# Nanobody mutations against arsenate reductase

Target, arsenate reductase: MTTVYGLKNCDTCKKATKWLDRFGVAYTFVDYREHTPAPDTLLEWAGKAGGFDALINKSSTTWRQLPDNKKTPGSEAEWKLLLREYPQLIRRPVVLTDDGTLSQGFSDNGFKARFAVG

Starting nanobody, numbered sequentially along the chain: EVQLVESGGGLVQPGGSLRLSCAASGFTLRYYIMAWFRQAPGKEREGVSGIRAYDGTTYYADSVKGRFTISSDNAKNTVYLQMNSLRPEDTAVYYCARPSGPPGNPLDPEYYGYWGKGTLVTVSS

In silico complex, binder last:
Amino acid sequence: MTTVYGLKNCDTCKKATKWLDRFGVAYTFVDYREHTPAPDTLLEWAGKAGGFDALINKSSTTWRQLPDNKKTPGSEAEWKLLLREYPQLIRRPVVLTDDGTLSQGFSDNGFKARFAVG
Amino acid sequence: EVQLVESGGGLVQPGGSLRLSCAASGFTLRYYIMAWFRQAPGKEREGVSGIRAYDGTTYYADSVKGRFTISSDNAKNTVYLQMNSLRPEDTAVYYCARPSGPPGNPLDPEYYGYWGKGTLVTVSS
């Protein structure tokens, strides 16, 4: 089972789900503004991504417009609060599979390699 | 403030062993990839070993596979590098590092933005 987390209006998320539909890969889509991930889920995502810095998109307008004191979370609790307030900071989509593997973003070659379609 | 403090370096005979430690502060190790790099005089910094502390996944440069073992103790917020069967070509300053951006090759120094001051390892007769 594959779960795709993102935002319903995100072009990259739509590319990912269209790819999964086209290649017959079953998935569930979760809009994480409508269903904000639990705090422990965000910690799990950070650990699997290799850090909170890896989990978020620091090139986004949302990040650049944050107050300076929010750009330097000093603890995991502060990271959780930031990501609950601004879930759009998370690199989209977050794709989880049954084996616990996490990826972020979409590319045709990346998905072909991950789902063994070719 | 992110700080990384390496220790355990020294002078050792070829074939000997050393254990390096990297004490981390200012973040919880468990949620990060961590790596050891080394730099010999006149050479570029190169990746030695990496670990994803969350699940224990490890990475090794071909030159150290079978001789070096990376590990972490998340409760102590510390990463270790056990170095066995040391050779003169292992002589270098060893640095502990943490990523500062998107995931990439765990042994590529470009993905790391937080570095310790290093600990010197000298392997000589």

All structures and outcomes here come from computed predictions, not measurements.

## Step 1: I33N and P102A

Here's what I33N and P102A do to this binder: they sharply lower its predicted affinity. In the starting design, I33 in CDR1 rests on target G50 and shares a backbone hydrogen bond with it, while P102 in CDR3 grazes target D53, A54 and R91. The variant cannot be placed reliably. Losing proline may loosen CDR3, but the two effects are not separated. The starting design remains the baseline.

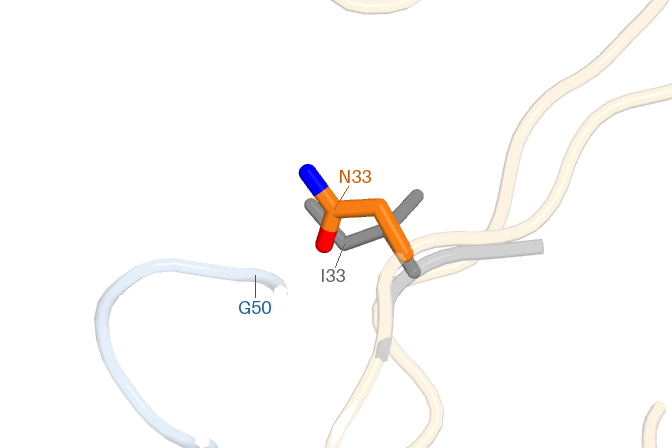
I33N beside target G50, with the old side chain gray, the new one orange and the target blue. Dashes in these pictures mark polar contacts in a single prediction; the text goes by what most predictions agree on, which may be fewer bonds.

## Step 2: Y54K and G101E

Provided Y54K and G101E are present, the binder's hold is expected to loosen greatly. Y54 in CDR2 lies against target helix residues E44, G47 and K48, and binder G101 skims target D53 and A54. No dependable complex emerges after the change. Lysine lacks the flat ring, and glutamate may be repelled by D53. Neither is kept.

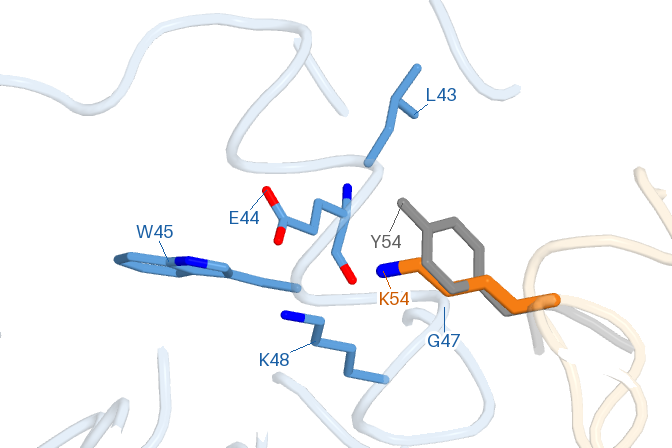
Y54K overlaid on the baseline pose, near target E44, G47 and K48.

## Step 3: R52Y and R98N

As a result of R52Y and R98N, much predicted affinity is lost. Binder R52 leans on target K48, and binder R98 forms a salt bridge with target D53. The new arrangement is uncertain, but neutral asparagine cannot reproduce that charge pairing, a plausible part of the loss. Both arginines stay.

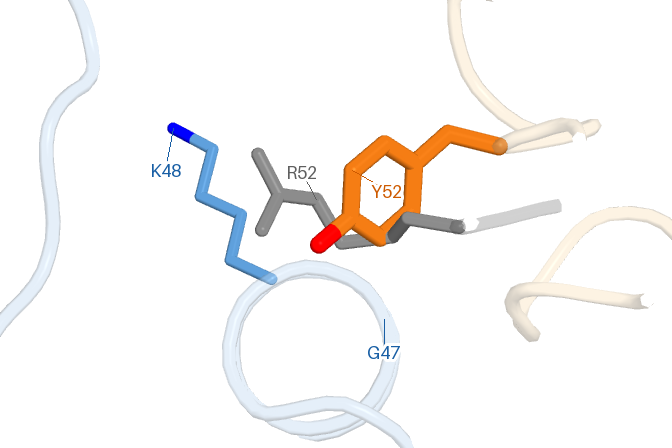
R52Y with target G47 and K48.

## Step 4: F27R and Y54T

With F27R and Y54T in place, the binder is predicted to fall far below the baseline. Binder F27 has no lasting target contact, so arginine there might act by disturbing CDR1. Threonine is probably too short to cover target E44, G47 and K48 as Y54 does. The variant finds no convincing fit and is dropped.

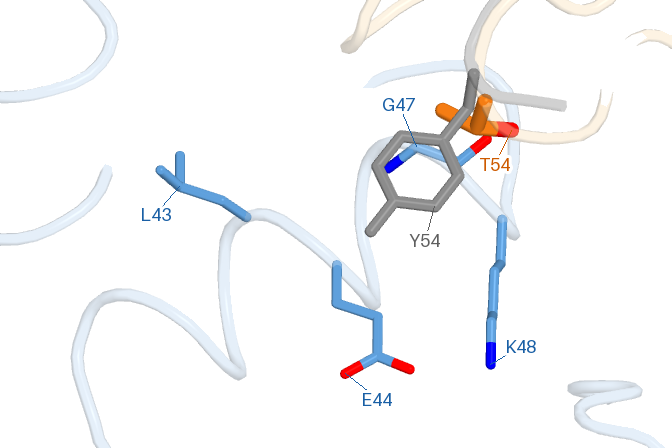
Y54T overlaid on the baseline pose, near target E44, G47 and K48.

## Step 5: I33T and Y54H

Here's what I33T and Y54H do: they lower computed affinity. Binder T33 preserves the backbone hydrogen bond to target G50 but loses the packing there. Binder H54 still touches target G47 and gains a hydrogen bond to E44, while giving up tyrosine's packing against E44 and K48. The added polar contact apparently does not repay the lost surface. The baseline stands.

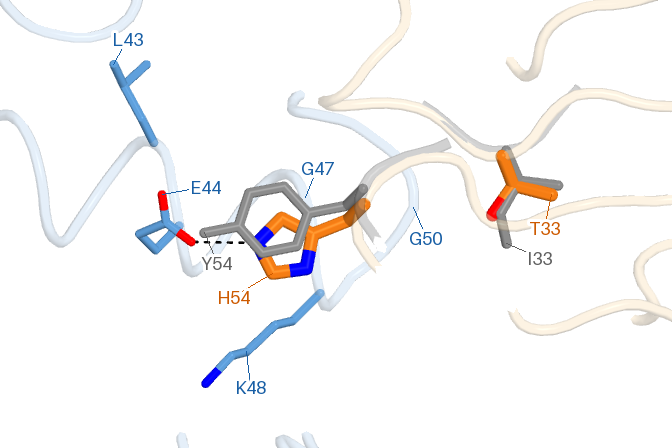
Y54H and I33T with target E44, G47, K48 and G50.

## Step 6: S100R and G101Y

Provided S100R and G101Y are present, the modelled hold weakens severely. Both original CDR3 residues are small and only brush the target, S100 at D53 and K58, and G101 at D53 and A54. Arginine could in principle pair with D53, yet no reliable binding mode appears. This stretch may lack room for large side chains, and the pair is set aside.

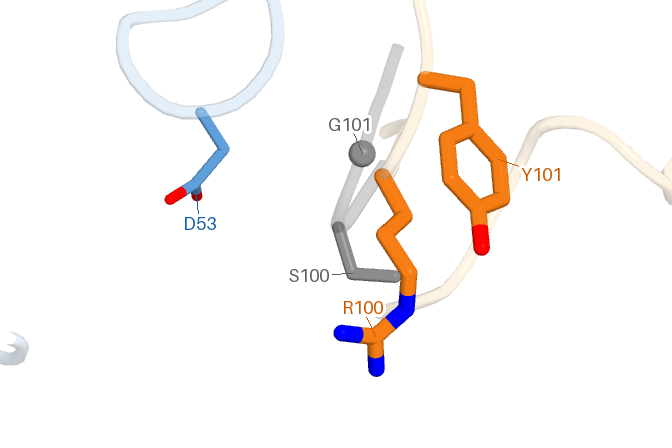
S100R and G101Y beside target D53.

## Step 7: Y32K and Y54N

As a result of Y32K and Y54N, predicted affinity falls steeply. Binder Y32 sits against target G51, and binder Y54 covers the nearby helix. Glycine leaves the target backbone exposed, which likely suits a flat ring better than lysine or asparagine. With both rings gone, the binder's position is unresolved. The tyrosines are retained.

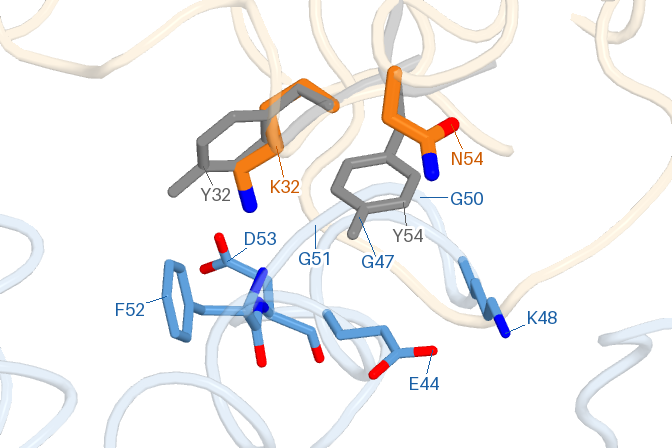
Y54N and Y32K overlaid on the baseline pose, near target E44, G47, K48 and G51.

## Step 8: Y31F and I33K

With Y31F and I33K in place, the binder underperforms the baseline in prediction. Like tyrosine, binder F31 contacts target L43, G47, F52 and E76 and makes a backbone hydrogen bond to G51. Binder K33 likewise keeps isoleucine's packing and backbone bond with target G50. These unchanged contacts do not explain the decline. Neither mutation is adopted.

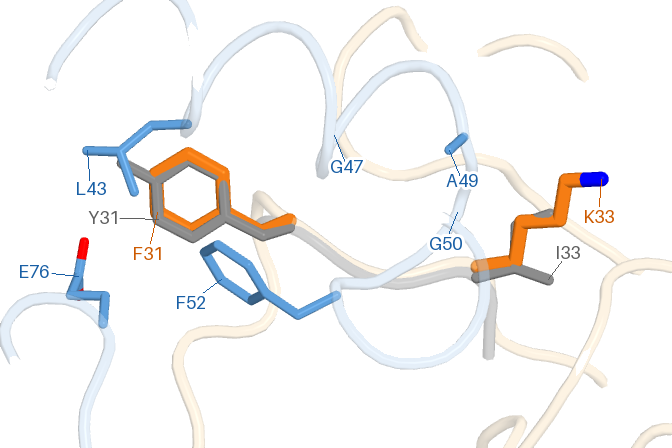
Y31F and I33K with target L43, G47, G50, F52 and E76.

## Step 9: I33N and P99L

Here's what I33N and P99L do: they raise predicted affinity. Binder N33 maintains the backbone bond and packing at target G50. Binder P99 only grazes target G50 and D53, whereas L99 settles against G50. Elsewhere, binder Y31 loses its packing on target F52, as does binder P103 on target A54.

Leucine's longer nonpolar side chain may cover the glycine loop better, although it is not tested alone. I33N also appears in step 1, so its partner mutation evidently matters. This variant becomes the baseline.

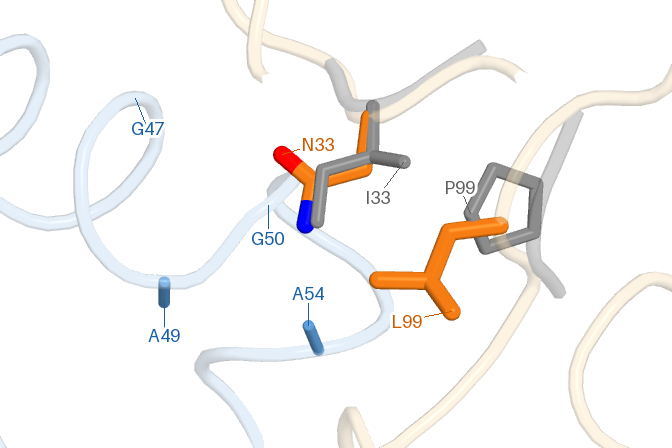
I33N and P99L with target G47, A49, G50 and A54.

## Step 10: Y32S and R52D

Provided Y32S and R52D are present, the binder's grip is predicted to slacken drastically. Serine removes the ring lying on target G51. Binder R52 has only glancing contact with target G47 and K48 in this baseline, and although aspartate might attract K48, the variant has no trustworthy placement. The missing ring is a plausible cause, but the charge reversal may contribute. The baseline is unchanged.

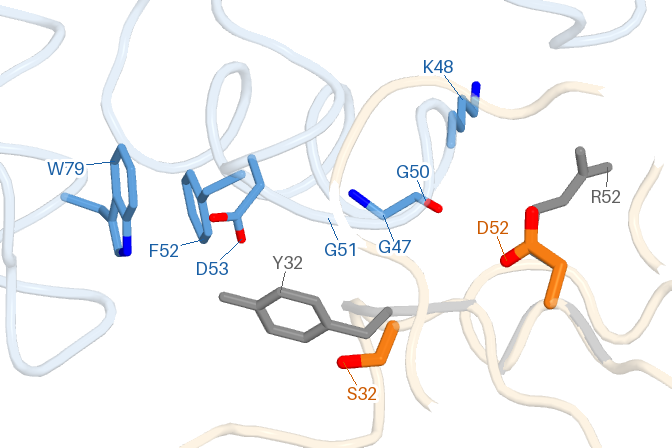
Y32S and R52D overlaid on the baseline pose, near target G47, K48 and G51.

## Step 11: G101V and P102F

As a result of G101V and P102F, computed affinity is lost. Binder V101 keeps glycine's faint contact with target A54 but not with D53. Binder F102 lies against target R91, as proline does in the baseline. The extra bulk reaches no new partner and may strain a loop shaped by glycine and proline. Both mutations are discarded.

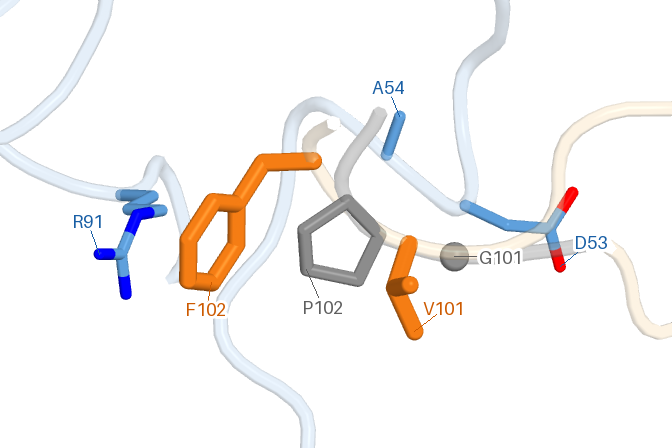
P102F and G101V with target D53, A54 and R91.

## Step 12: Y31D and Y32T

With Y31D and Y32T in place, the binder is expected to trail the baseline by a wide margin. Binder Y31 spans target L43, G47 and E76 and bonds to the backbone of G51, on which binder Y32 rests. The shorter replacements probably cannot fill that surface, and aspartate may repel target E76. No credible complex results, and the pair is dropped.

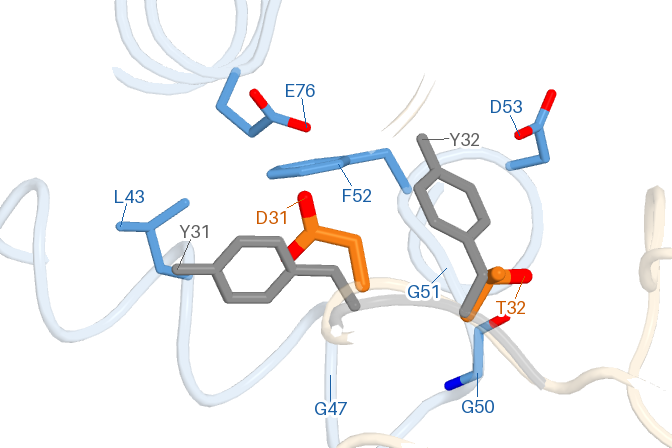
Y31D and Y32T overlaid on the baseline pose, near target L43, G47, G51 and E76.

## Step 13: T57I and G101A

Here's what T57I and G101A do: they increase modelled affinity. Binder position 57 makes no persistent target contact before or after. Binder A101 still brushes target A54 but no longer D53. The gains lie elsewhere: binder R52 now hydrogen-bonds to the backbone of target K48, and binder P102 presses against A54.

Alanine may steady CDR3 while adding little bulk, and isoleucine may adjust CDR2, but neither can be credited alone. Both enter the baseline, joining I33N and P99L.

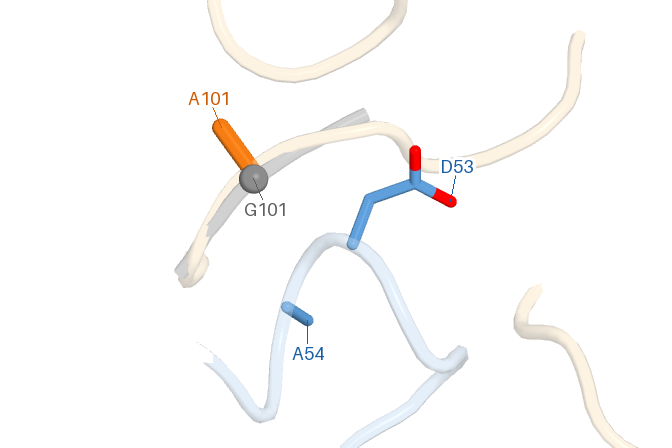
G101A beside target D53 and A54.

## Step 14: R52Y and S100H

Provided R52Y and S100H are present, the predicted hold becomes far looser. Binder R52 both contacts target K48 and bonds to its backbone, a geometry that rigid tyrosine may not match. Histidine also enlarges binder position 100, where serine only skims target D53 and K58. The new contacts cannot be assigned with confidence, and the baseline stays.

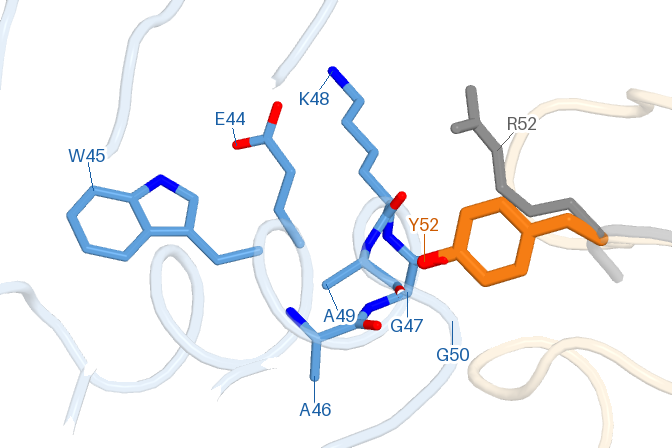
R52Y overlaid on the baseline pose, near target E44 through G50.

## Step 15: N33T and G104D

As a result of N33T and G104D, predicted affinity is essentially neither gained nor lost. Binder T33 reproduces asparagine's packing and backbone hydrogen bond with target G50, as suits a bond that needs no particular side chain. Binder position 104 has no stable target contact as either glycine or aspartate. The pair is tolerated but not carried forward.

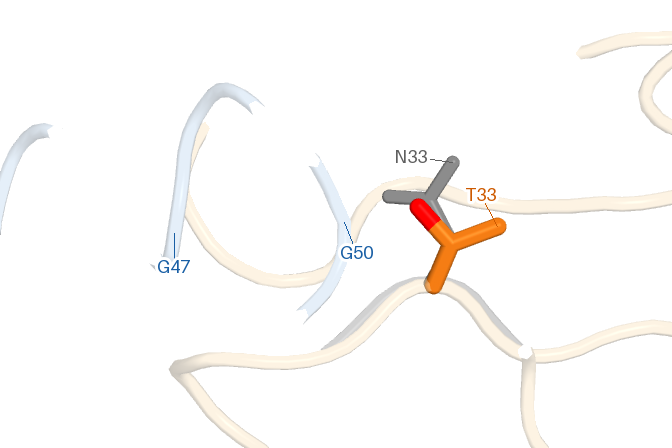
N33T with target G47 and G50.

## Step 16: Y32S and S100H

With Y32S and S100H in place, the binder is computed to fare far worse than the baseline. It loses the ring on target G51, gains bulk near target D53 and K58, and has no well-defined position. Both mutations appear in earlier large losses, but always with a partner, so either could be responsible. Neither is kept.

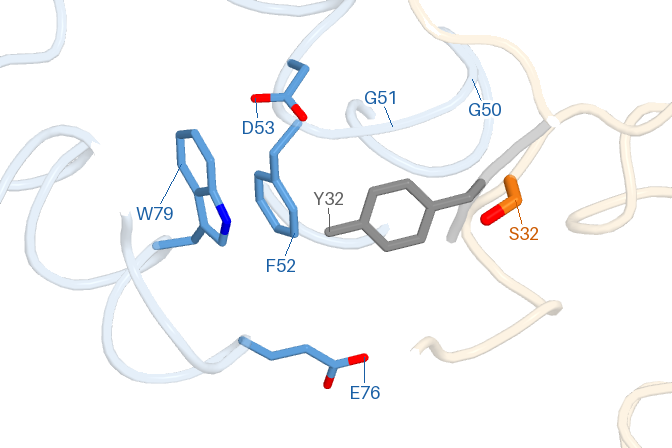
Y32S with target G50, G51, F52 and D53.

## Step 17: R98L and A101L

Here's what R98L and A101L do: they greatly reduce predicted affinity. Leucine cannot replace binder R98's salt bridge to target D53, and at binder position 101 it may crowd target A54, which alanine only grazes. The modelled complex is too uncertain to confirm either explanation. The baseline holds.

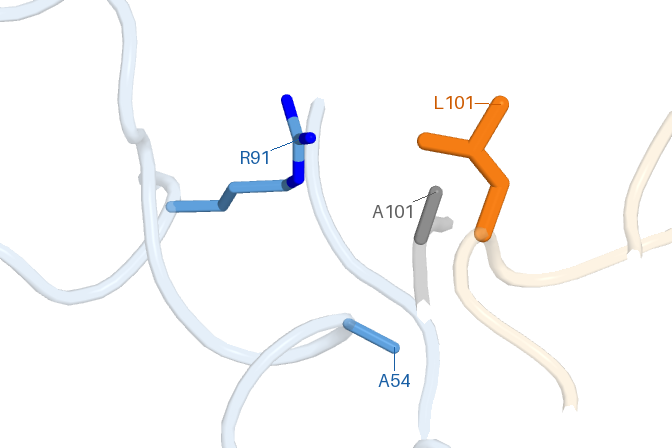
A101L with target A54 and R91.

## Step 18: Y54R and L99G

Provided Y54R and L99G are present, the hold is expected to weaken sharply. Arginine could complement target E44, but it removes binder Y54's ring from the helix and brings positive charge near target K48. Glycine eliminates the side chain with which binder L99 covers target G50. The variant lacks a reliable fit and is not adopted.

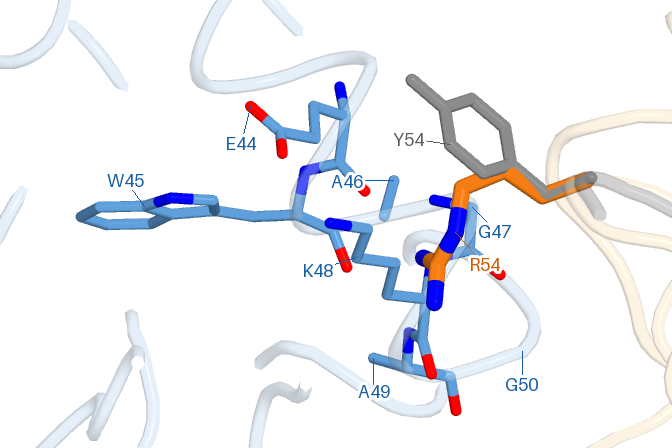
Y54R overlaid on the baseline pose, near target E44 through G50.

## The resulting design

The best design comes from step 13 and carries I33N, T57I, P99L and G101A. It is predicted to bind far better than the start, with a confidently modelled interface.

Final sequence: EVQLVESGGGLVQPGGSLRLSCAASGFTLRYYNMAWFRQAPGKEREGVSGIRAYDGITYYADSVKGRFTISSDNAKNTVYLQMNSLRPEDTAVYYCARLSAPPGNPLDPEYYGYWGKGTLVTVSS

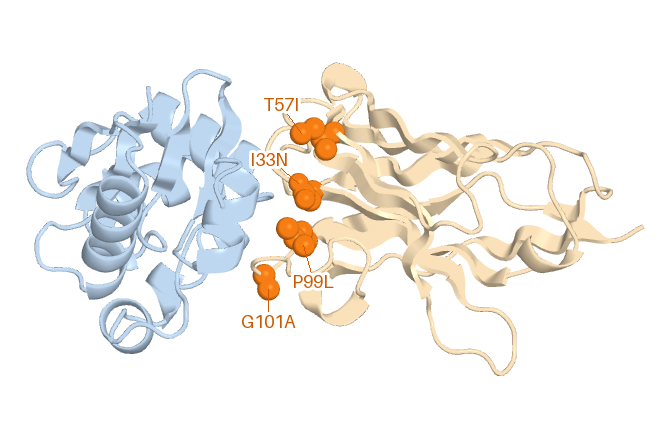
The whole final complex, with the target pale blue, the binder pale orange and side chains that differ from the start as orange spheres.

## What this target wants from a binder

The predictions favor aromatic cover over the target's glycine-rich helix and loop: binder Y31 on L43, G47 and E76, binder Y32 on G51, and binder Y54 on E44, G47 and K48. Backbone hydrogen bonds tie binder positions 31 and 33 to target G51 and G50, respectively. Asparagine suits position 33 alongside L99, and threonine appears tolerated there too.

Around this core, the favored design has polar anchors: binder R98 forms a salt bridge with target D53, binder R52 bonds to the backbone of target K48, and binder T28, never varied, hydrogen-bonds to target E76. In CDR3, the predictions favor leucine at 99 against target G50, small residues at 100 and 101, and proline at 102 against target A54 and R91.

They disfavor replacing the interface tyrosines with small or charged residues, removing either arginine, or adding large side chains at binder positions 100 to 102. Because every step pairs two mutations, these preferences for individual positions remain inferences.